# Fitting a minibinder to MobC

The plasmid mobilization relaxosome protein MobC from Oscillospiraceae presents a long, largely hydrophobic helical surface, edged by charged residues and loops. A 64-residue minibinder covers it with two helices and extended terminal loops. All structures and binding effects here are computed, not measured.

Target sequence: MAKRNIEKHIRFSEKEDDILRRKAEKLNISVCEYIRRMAVNGNILKYDLLSLHDNLISFRMVGTELNAIAKEINTYRTISTKNINALNTQLDLLESYTETFRIPTPEIVGEDESP

Starting binder: MDYYFSFDRFLLSDEELAALRAITDNAELRRRLESLVDKVPAVMRENIATARQIRDEVPVADAQ

Here is the predicted structure of the unmutated complex.
């Protein structure tokens, strides 16, 4: 026989309250019930945004090298042996990064690592 | 014919990274990440094709 006899006090801005009312009305439940469902049963997802950002920086670095090579070609209409080798290196990196690029699988925060 | 590589369209600034971190709605965050991921492979395949075209078509200055 569960009773709801514990109170929590929380303040909302007018904008936050408008959002809560709209979401609760969409589900035909009270604002209190909406908050309860989201806080008790909801999940906070965590994506590894740092790893994603590092991958995009890696593409940028490849792009910088490739555009430097392109500038030489656009000027001289030839490519040096040094720069054809650099092109092949950057092409290999580009192919590898493109093949492995994906959204990281998110973690569900608060379920698994409680002491 | 001039060659160009398109890498600027998917760079994240520090402000854009902070904006992604501030999103608390799971569906909104996922949609934003999917939009980013969907654009990257197509741009990168275009860049790969351009690099291969250079390798195949541009004369090597040091060639015998």
């Amino acid at each position: 026989m569960a009773k709801r006899n514990i109170e929590k006090h929380i303040r909302f801005s007018e904008k936050e309250d408008d959002i809560l009312r709209r979401k609760a009305e969409k589900l035909n439940i009270s604002v209190c019930e909406y908050i309860r469902r989201m806080a008790v049963n909801g999940n906070i997802l965590k994506y590894d945004l740092l790893s994603l950002h590092d991958n995009l920086i890696s593409f940028r670095m490849v792009g910088t090298e490739l555009n430097a090579i392109a500038k030489e070609i656009n000027t001289y209409r030839t490519i040096s042996t040094k720069n054809i080798n650099a092109l092949n290196t950057q092409l290999d990196l580009l192919e590898s990064y493109t093949e492995t690029f994906r959204i990281p699988t998110p973690e569900i925060v608060g379920e698994d690592e409680s002491p | 014919m001039d060659y160009y590589f398109s890498f600027d369209r998917f760079l994240l600034s520090d402000e854009e990274l902070a904006a992604l971190r501030a999103i608390t709605d799971n569906a909104e965050l996922r949609r934003r990440l999917e939009s980013l991921v969907d654009k990257v492979p197509a741009v990168m395949r275009e860049n790969i094709a351009t690099a291969r075209q250079i390798r195949d078509e541009v004369p090597v200055a040091d060639a015998q």

Each mutant is built on and compared with the current lead, initially the starting binder. Target residues are labelled as such; all others belong to the binder.

## The helical face and its edges

The swaps p.Phe5Ile, p.Val37Phe, p.Pro59Glu and p.Val60His are together predicted to impair binding. Phe37 trades target Phe101 for target Leu52 and Leu56, Ile5 packs less widely, and position 59 loses its backbone hydrogen bond to target Ile79. Any of these could contribute.

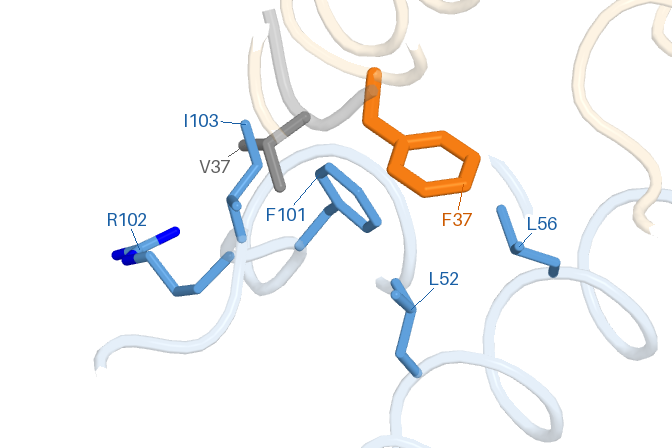
The p.Val37Phe swap, old side chain gray and new orange, with target Leu52, Leu56, Phe101 and Ile103 in blue. In every panel, a dashed line is a polar contact in that particular model; some don't hold up in repeat predictions, and the text doesn't count them.

Pairing p.Leu12Glu with p.Leu29Arg leaves predicted binding about the same. Glu12 gives up target Leu56 but forms a salt bridge with target Arg60, plausibly an even exchange. Arg29 still rests against target Tyr47.

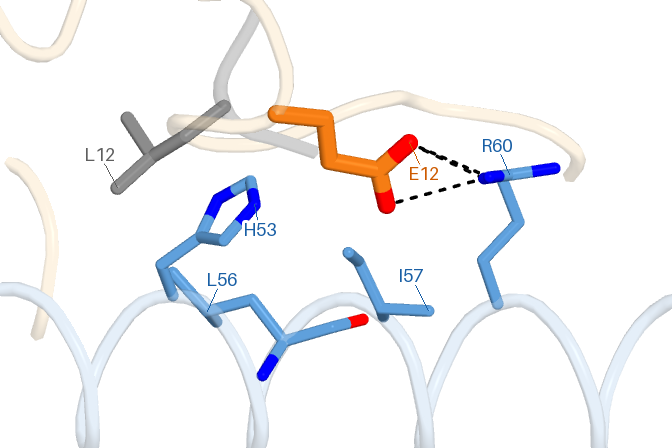
Target Leu56, Ile57 and Arg60 beside p.Leu12Glu.

A mutant carrying p.Phe7Lys, p.Arg30Lys, p.Leu33Glu and p.Met44Lys is predicted to impair binding severely. Positions 7 and 44 lose target Phe59, and position 33 loses target Tyr47 and Ile103. Placing several charges against hydrophobic surface is probably costly.

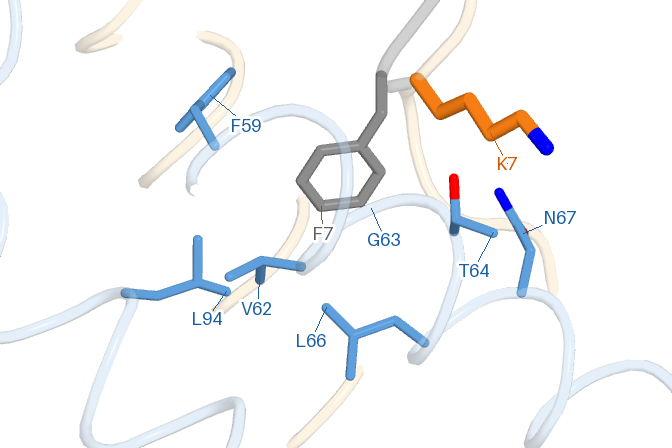
The p.Phe7Lys swap near target Phe59, Gly63 and Leu66.

With p.Phe10Leu, p.Leu36Phe, p.Ala51Leu and p.Asp62His, predicted binding is essentially unchanged. The larger Leu51 reaches target Leu66, Leu87 and Leu91, while His62 loses the hydrogen bond to target Thr81, so gains and losses may cancel.

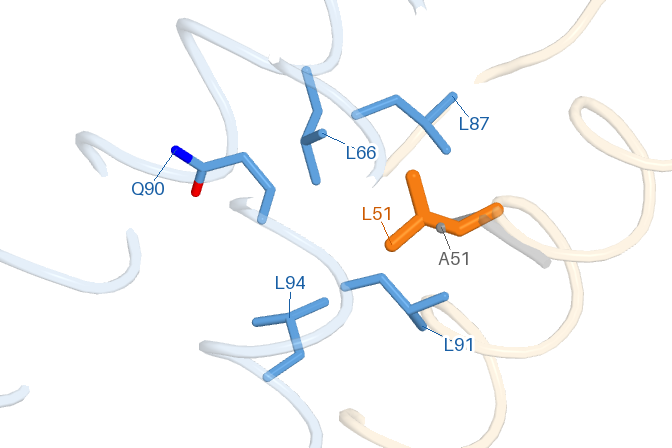
Target Leu66, Leu87 and Leu91 around p.Ala51Leu.

The swaps p.Leu11Ile, p.Leu12Ile, p.Asp25Glu and p.Val60Thr have little predicted effect on binding. Both isoleucines preserve the leucines' packing. A new backbone hydrogen bond from Ile12 to target His53 and a salt bridge from Glu25 to target Lys23 bring no evident net benefit.

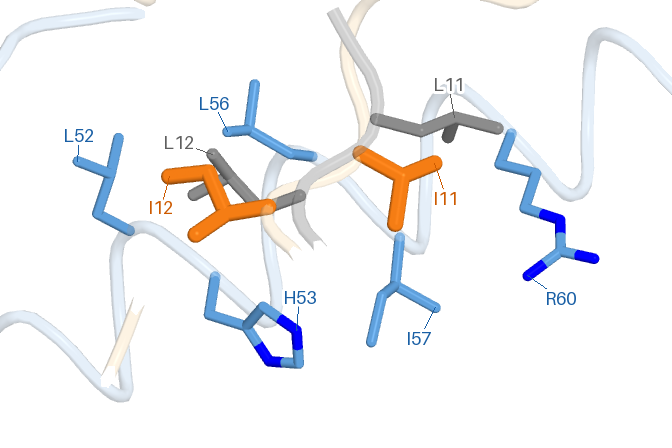
The p.Leu11Ile and p.Leu12Ile swaps with target His53, Leu56 and Arg60.

## The terminal loops and central patch

Combining p.Tyr3Phe, p.Phe10Leu, p.Asp25Val and p.Ala61Glu is predicted to impair binding. Phe3 keeps the tyrosine's contacts, but Glu61 approaches target Glu72, suggesting repulsion. Hydrogen bonds from Phe5 to target Asn67 and from Asn26 to target Asn43 also disappear.

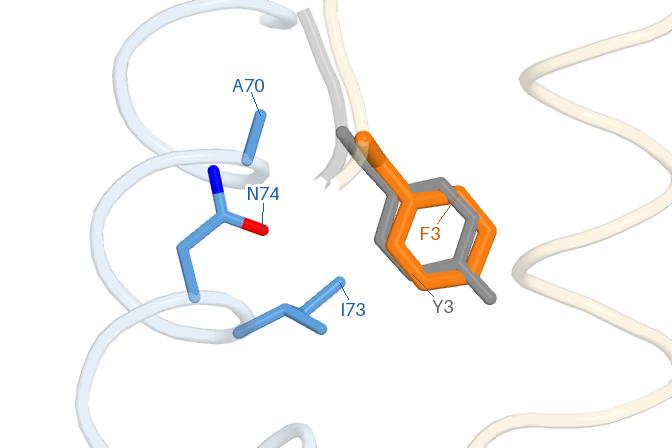
Target Ala70, Ile73 and Asn74 beside p.Tyr3Phe.

Together, p.Phe5Trp, p.Leu20Ile, p.Arg52Met and p.Pro59Ala are predicted to impair binding. The bulkier Trp5 finds no new partner, and Met52 cannot keep the salt bridge to target Glu95. Nearby, Ile48 and Ile54 lose target Leu91 and Leu87, respectively, which may loosen the second helix's fit.

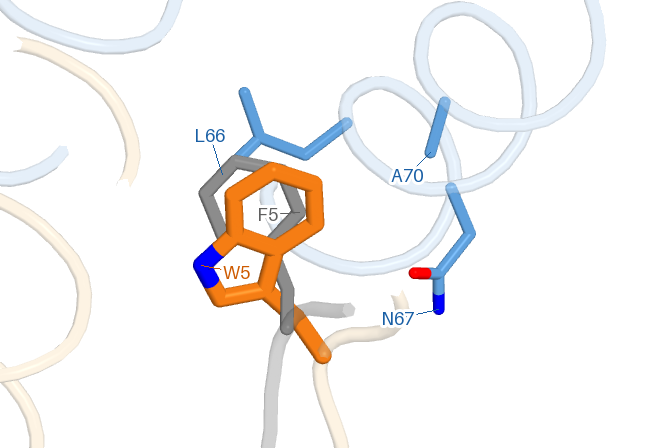
The p.Phe5Trp swap with target Leu66, Asn67 and Ala70.

Impaired binding is predicted for p.Leu17Glu, p.Arg30His, p.Val40Pro and p.Ala61Ser. Glu17 leaves target His53. Pro40 retains the valine's contacts, but proline lacks the amide hydrogen that stabilizes a helix, perhaps explaining the packing lost farther along at Met44 and Ile54.

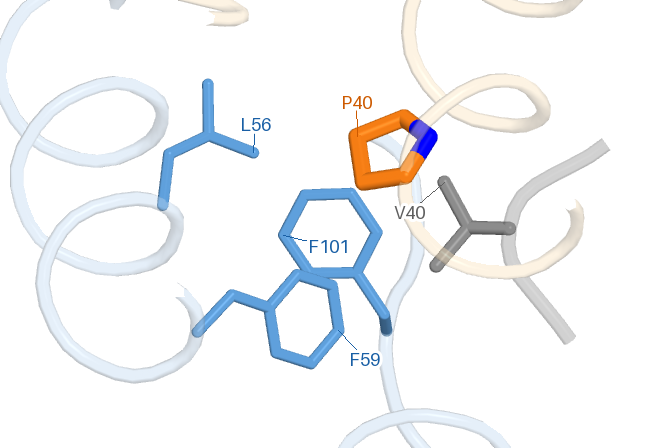
Target Leu56, Phe59 and Phe101 around p.Val40Pro.

The pair p.Phe7Ala and p.Val37Glu is predicted to improve binding, and this mutant becomes the current lead. Ala7 abandons a broad hydrophobic patch, keeping only target Gly63, while Glu37 retains target Ile103. Phe10 and Leu11 now settle against target Leu56, and Phe10 also meets target Arg60. Removing the ring may let the loop seat better, although neither swap is tested alone.

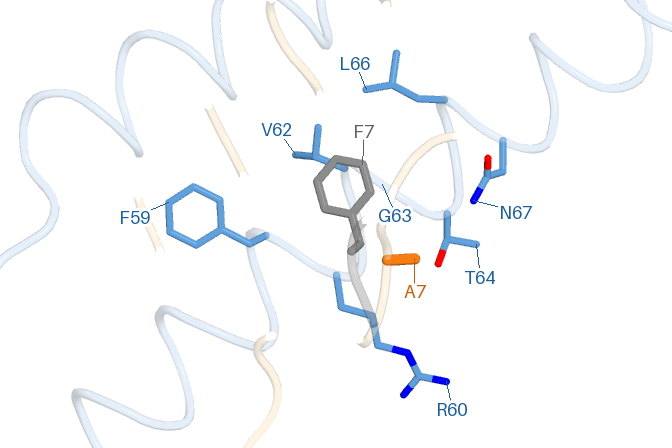
The p.Phe7Ala swap near target Phe59, Gly63 and Leu66.

Adding p.Leu17Asn, p.Leu20Met, p.Arg52Leu and p.Pro59Glu is predicted to impair binding greatly. The replaced residues had engaged target His53, Glu95 and Ile79, but the mutant cannot be placed reliably, so its contacts offer no explanation.

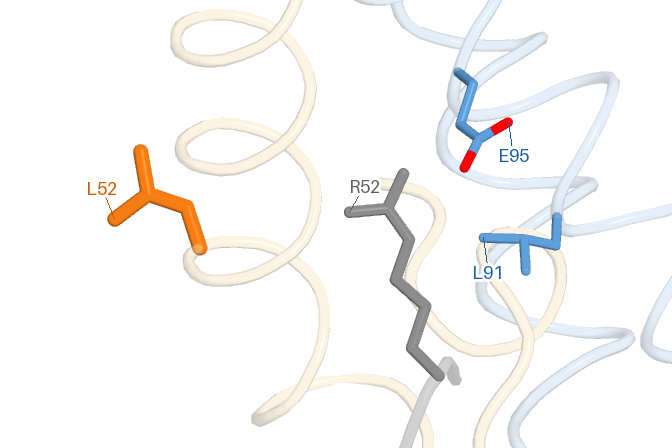
The p.Arg52Leu swap, overlaid on the current lead's pose, with target Leu91 and Glu95.

The mutant with p.Phe5Val, p.Arg52Leu, p.Val60Ala and p.Ala61Gly is predicted to impair binding. Val5 loses target Ala70 and the backbone hydrogen bond to target Asn67, while Leu52 exchanges a salt bridge for packing against target Leu91. Valine may be too small to anchor the first loop.

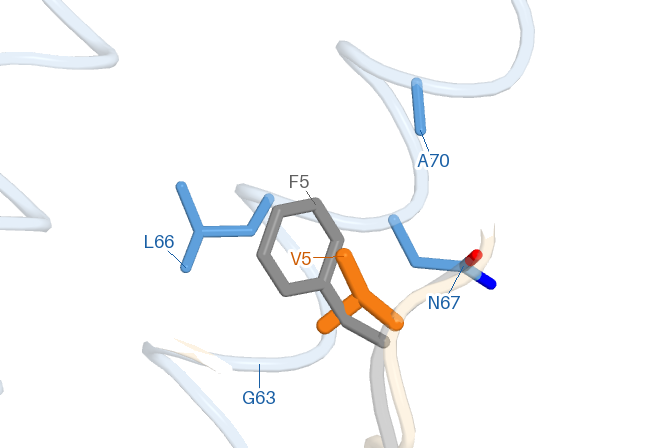
Target Gly63, Leu66, Asn67 and Ala70 around p.Phe5Val.

## The two ends of the interface

Predicted binding hardly changes with p.Leu33Met and p.Ala61Gly. Methionine preserves hydrophobic contact with target Tyr47, Leu49 and Ile103. Glycine keeps the backbone hydrogen bond to target Ile79, which requires no side chain.

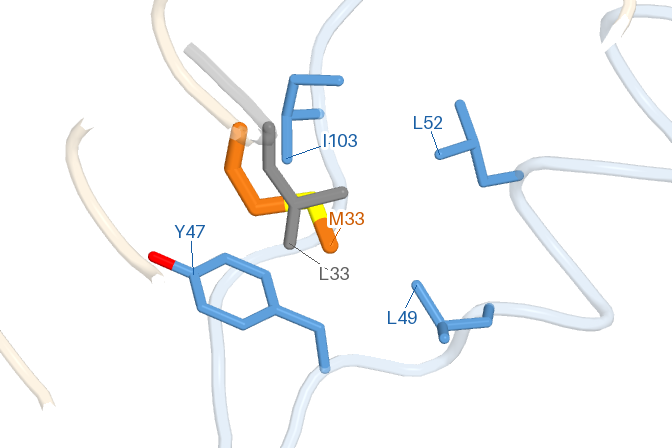
The p.Leu33Met swap among target Tyr47, Leu49 and Ile103.

Introducing p.Asn26Trp, p.Arg30Leu, p.Leu33Ile and p.Ala61His is predicted to impair binding sharply. His61 gains hydrogen bonds to target Thr78 and Ile79, but Trp26 loses those to the target backbone, Ile33 loses target Leu49, and Phe10 leaves target Phe59 and Arg60. The scattered losses apparently outweigh the local gain.

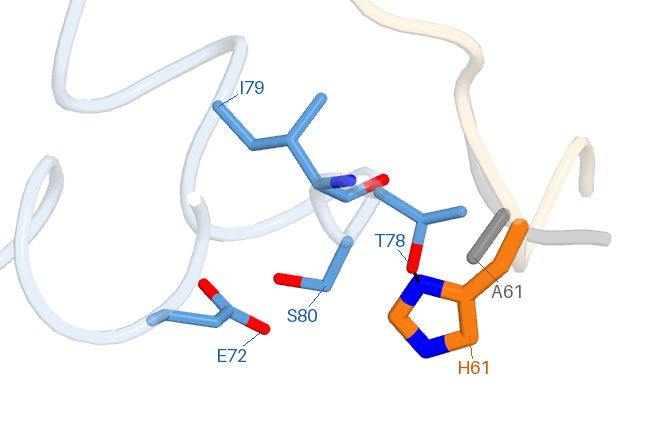
Target Thr78, Ile79 and Ser80 beside p.Ala61His.

The swaps p.Asp2Leu, p.Tyr3Thr, p.Glu37Trp and p.Pro59Tyr are predicted to impair binding severely. Leucine cannot reproduce Asp2's salt bridge to target Arg77, but without a trustworthy model of this complex the cause remains open.

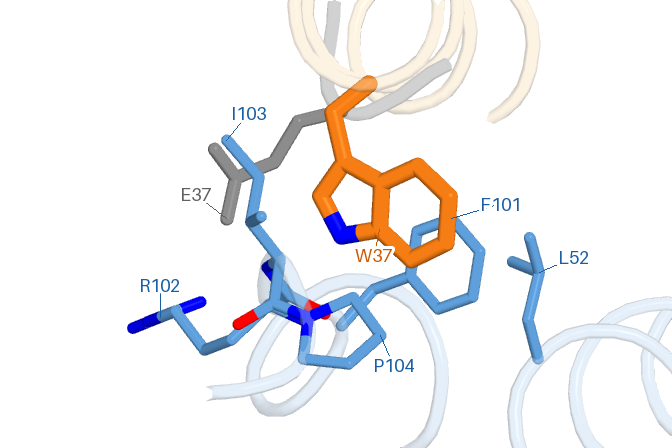
The p.Glu37Trp swap with target Leu52, Phe101 and Ile103.

A mutant combining p.Met1Gln, p.Arg9Lys, p.Leu17Val and p.Pro41Leu is predicted to improve binding and becomes the current lead. Leu41 keeps target Phe101 and adds target Thr98, while Asp8 gains a salt bridge to target Arg60. Gln1 retains its backbone hydrogen bond, and neither Lys9 nor Val17 makes lasting contact. Replacing a proline within a helix is an attractive explanation, but that swap is not isolated.

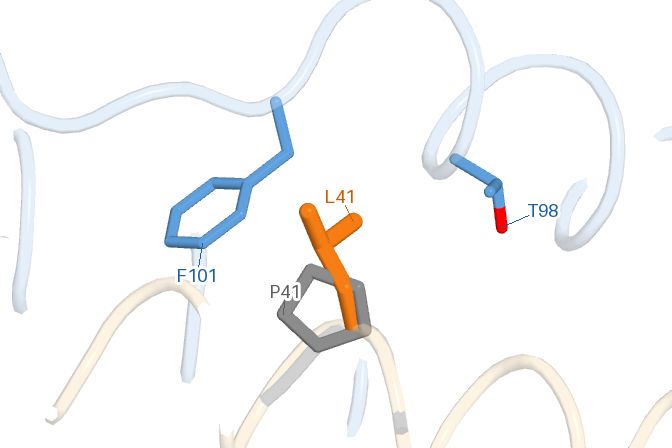
Target Thr98 and Phe101 beside p.Pro41Leu.

No appreciable change in binding is predicted for p.Asp2Asn, p.Phe10Ile, p.Asn26Leu and p.Val58Ile. Asn2 holds target Arg77 through a hydrogen bond, and Ile58 keeps the valine's partners. Leu26 loses the hydrogen bond to target Asn43, perhaps compensating by packing against target Pro106 and Ile108.

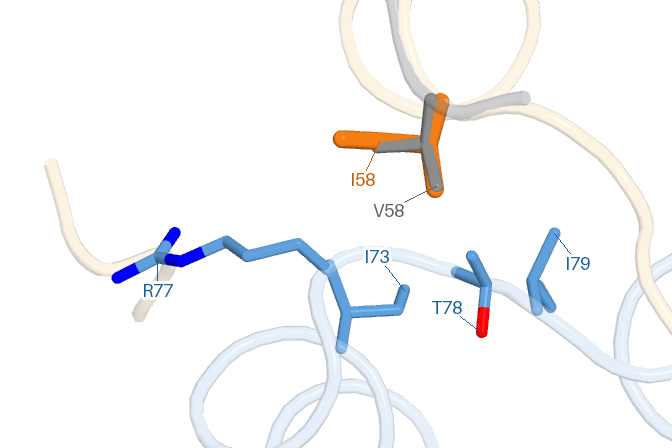
The p.Val58Ile swap with target Ile73, Thr78 and Ile79.

Taken together, p.Phe5Tyr, p.Leu20Tyr, p.Asn26Ser and p.Glu34Asp are predicted to impair binding greatly. Tyr5 preserves the phenylalanine's contacts. However, Ser26 loses target Asn43 and Leu45, and Leu33 leaves target Tyr47, suggesting a poorer fit at the start of the second helix.

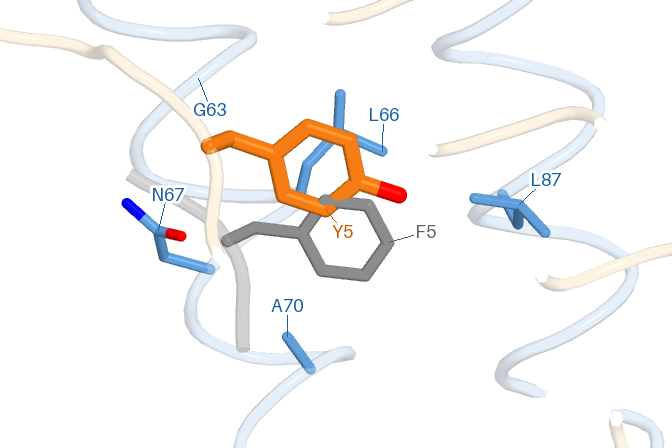
Target Leu66, Asn67 and Ala70 around p.Phe5Tyr.

## Along the binder's second helix

The combination of p.Met44Tyr, p.Ile48Trp, p.Arg52Asn and p.Val60Leu is predicted to impair binding severely. Tyr44 loses target Phe59 and Tyr97, Trp48 keeps only target Leu91, and Asn52 disengages. Large rings probably fit poorly between these helices.

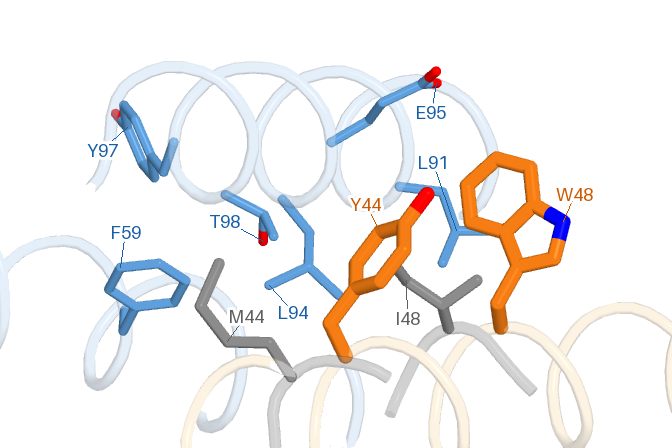
The p.Met44Tyr and p.Ile48Trp swaps with target Phe59, Leu91, Leu94 and Thr98.

With p.Leu41Lys and p.Arg52Phe, predicted binding stays about level. Lys41 forms a hydrogen bond to the backbone of target Phe101, possibly offset by repulsion from target Arg102. Phe52 keeps target Leu91 but loses the salt bridge, suggesting that this charge pair is dispensable here.

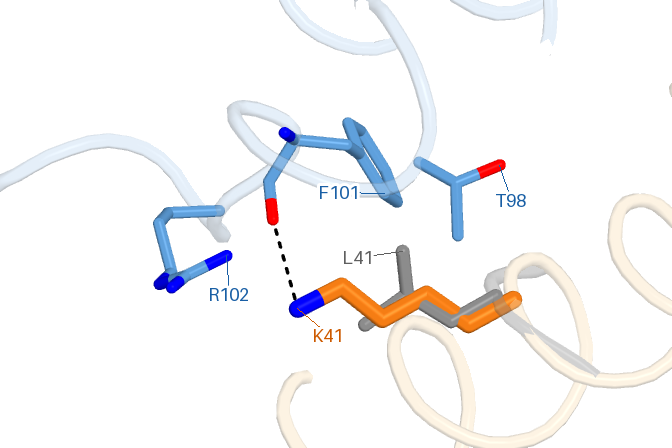
Target Thr98, Phe101 and Arg102 beside p.Leu41Lys.

## The whole interface

The best design carries p.Met1Gln, p.Phe7Ala, p.Arg9Lys, p.Leu17Val, p.Val37Glu and p.Pro41Leu. Together they are predicted to improve binding greatly over the start, with a confidently modelled interface.

Final binder: QDYYFSADKFLLSDEEVAALRAITDNAELRRRLESLEDKVLAVMRENIATARQIRDEVPVADAQ

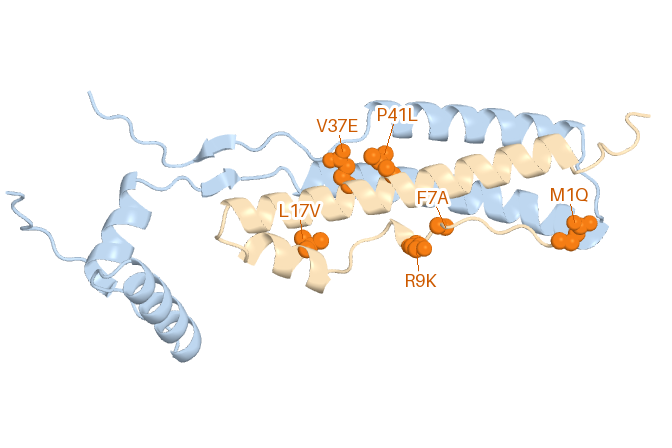
The final complex, target pale blue and binder pale orange, with side chains changed from the start as orange spheres.

The predictions favor a long helix with aliphatic side chains, Leu33, Val40, Leu41, Met44 and Ile48, facing target Tyr47, Phe59, Leu91, Leu94 and Phe101. They also favor a small Ala7 paired with Glu37, and Phe5 against target Leu66 and Ala70. The ends are held by polar contacts: Asp2 or Asn2 with target Arg77, backbone at 59 and 61 with target Ile79, and Asn26 with target Asn43, though leucine packing may substitute there. Position 52 accepts arginine or phenylalanine against target Leu91.

Because the swaps come in groups, the cautions are inferences. The predictions disfavor proline in the middle of the second helix, large rings at 44 and 48, charges introduced together at 7, 33 and 44, and glutamate at 59 or 61. They reward overall fit more consistently than added contacts at any one position.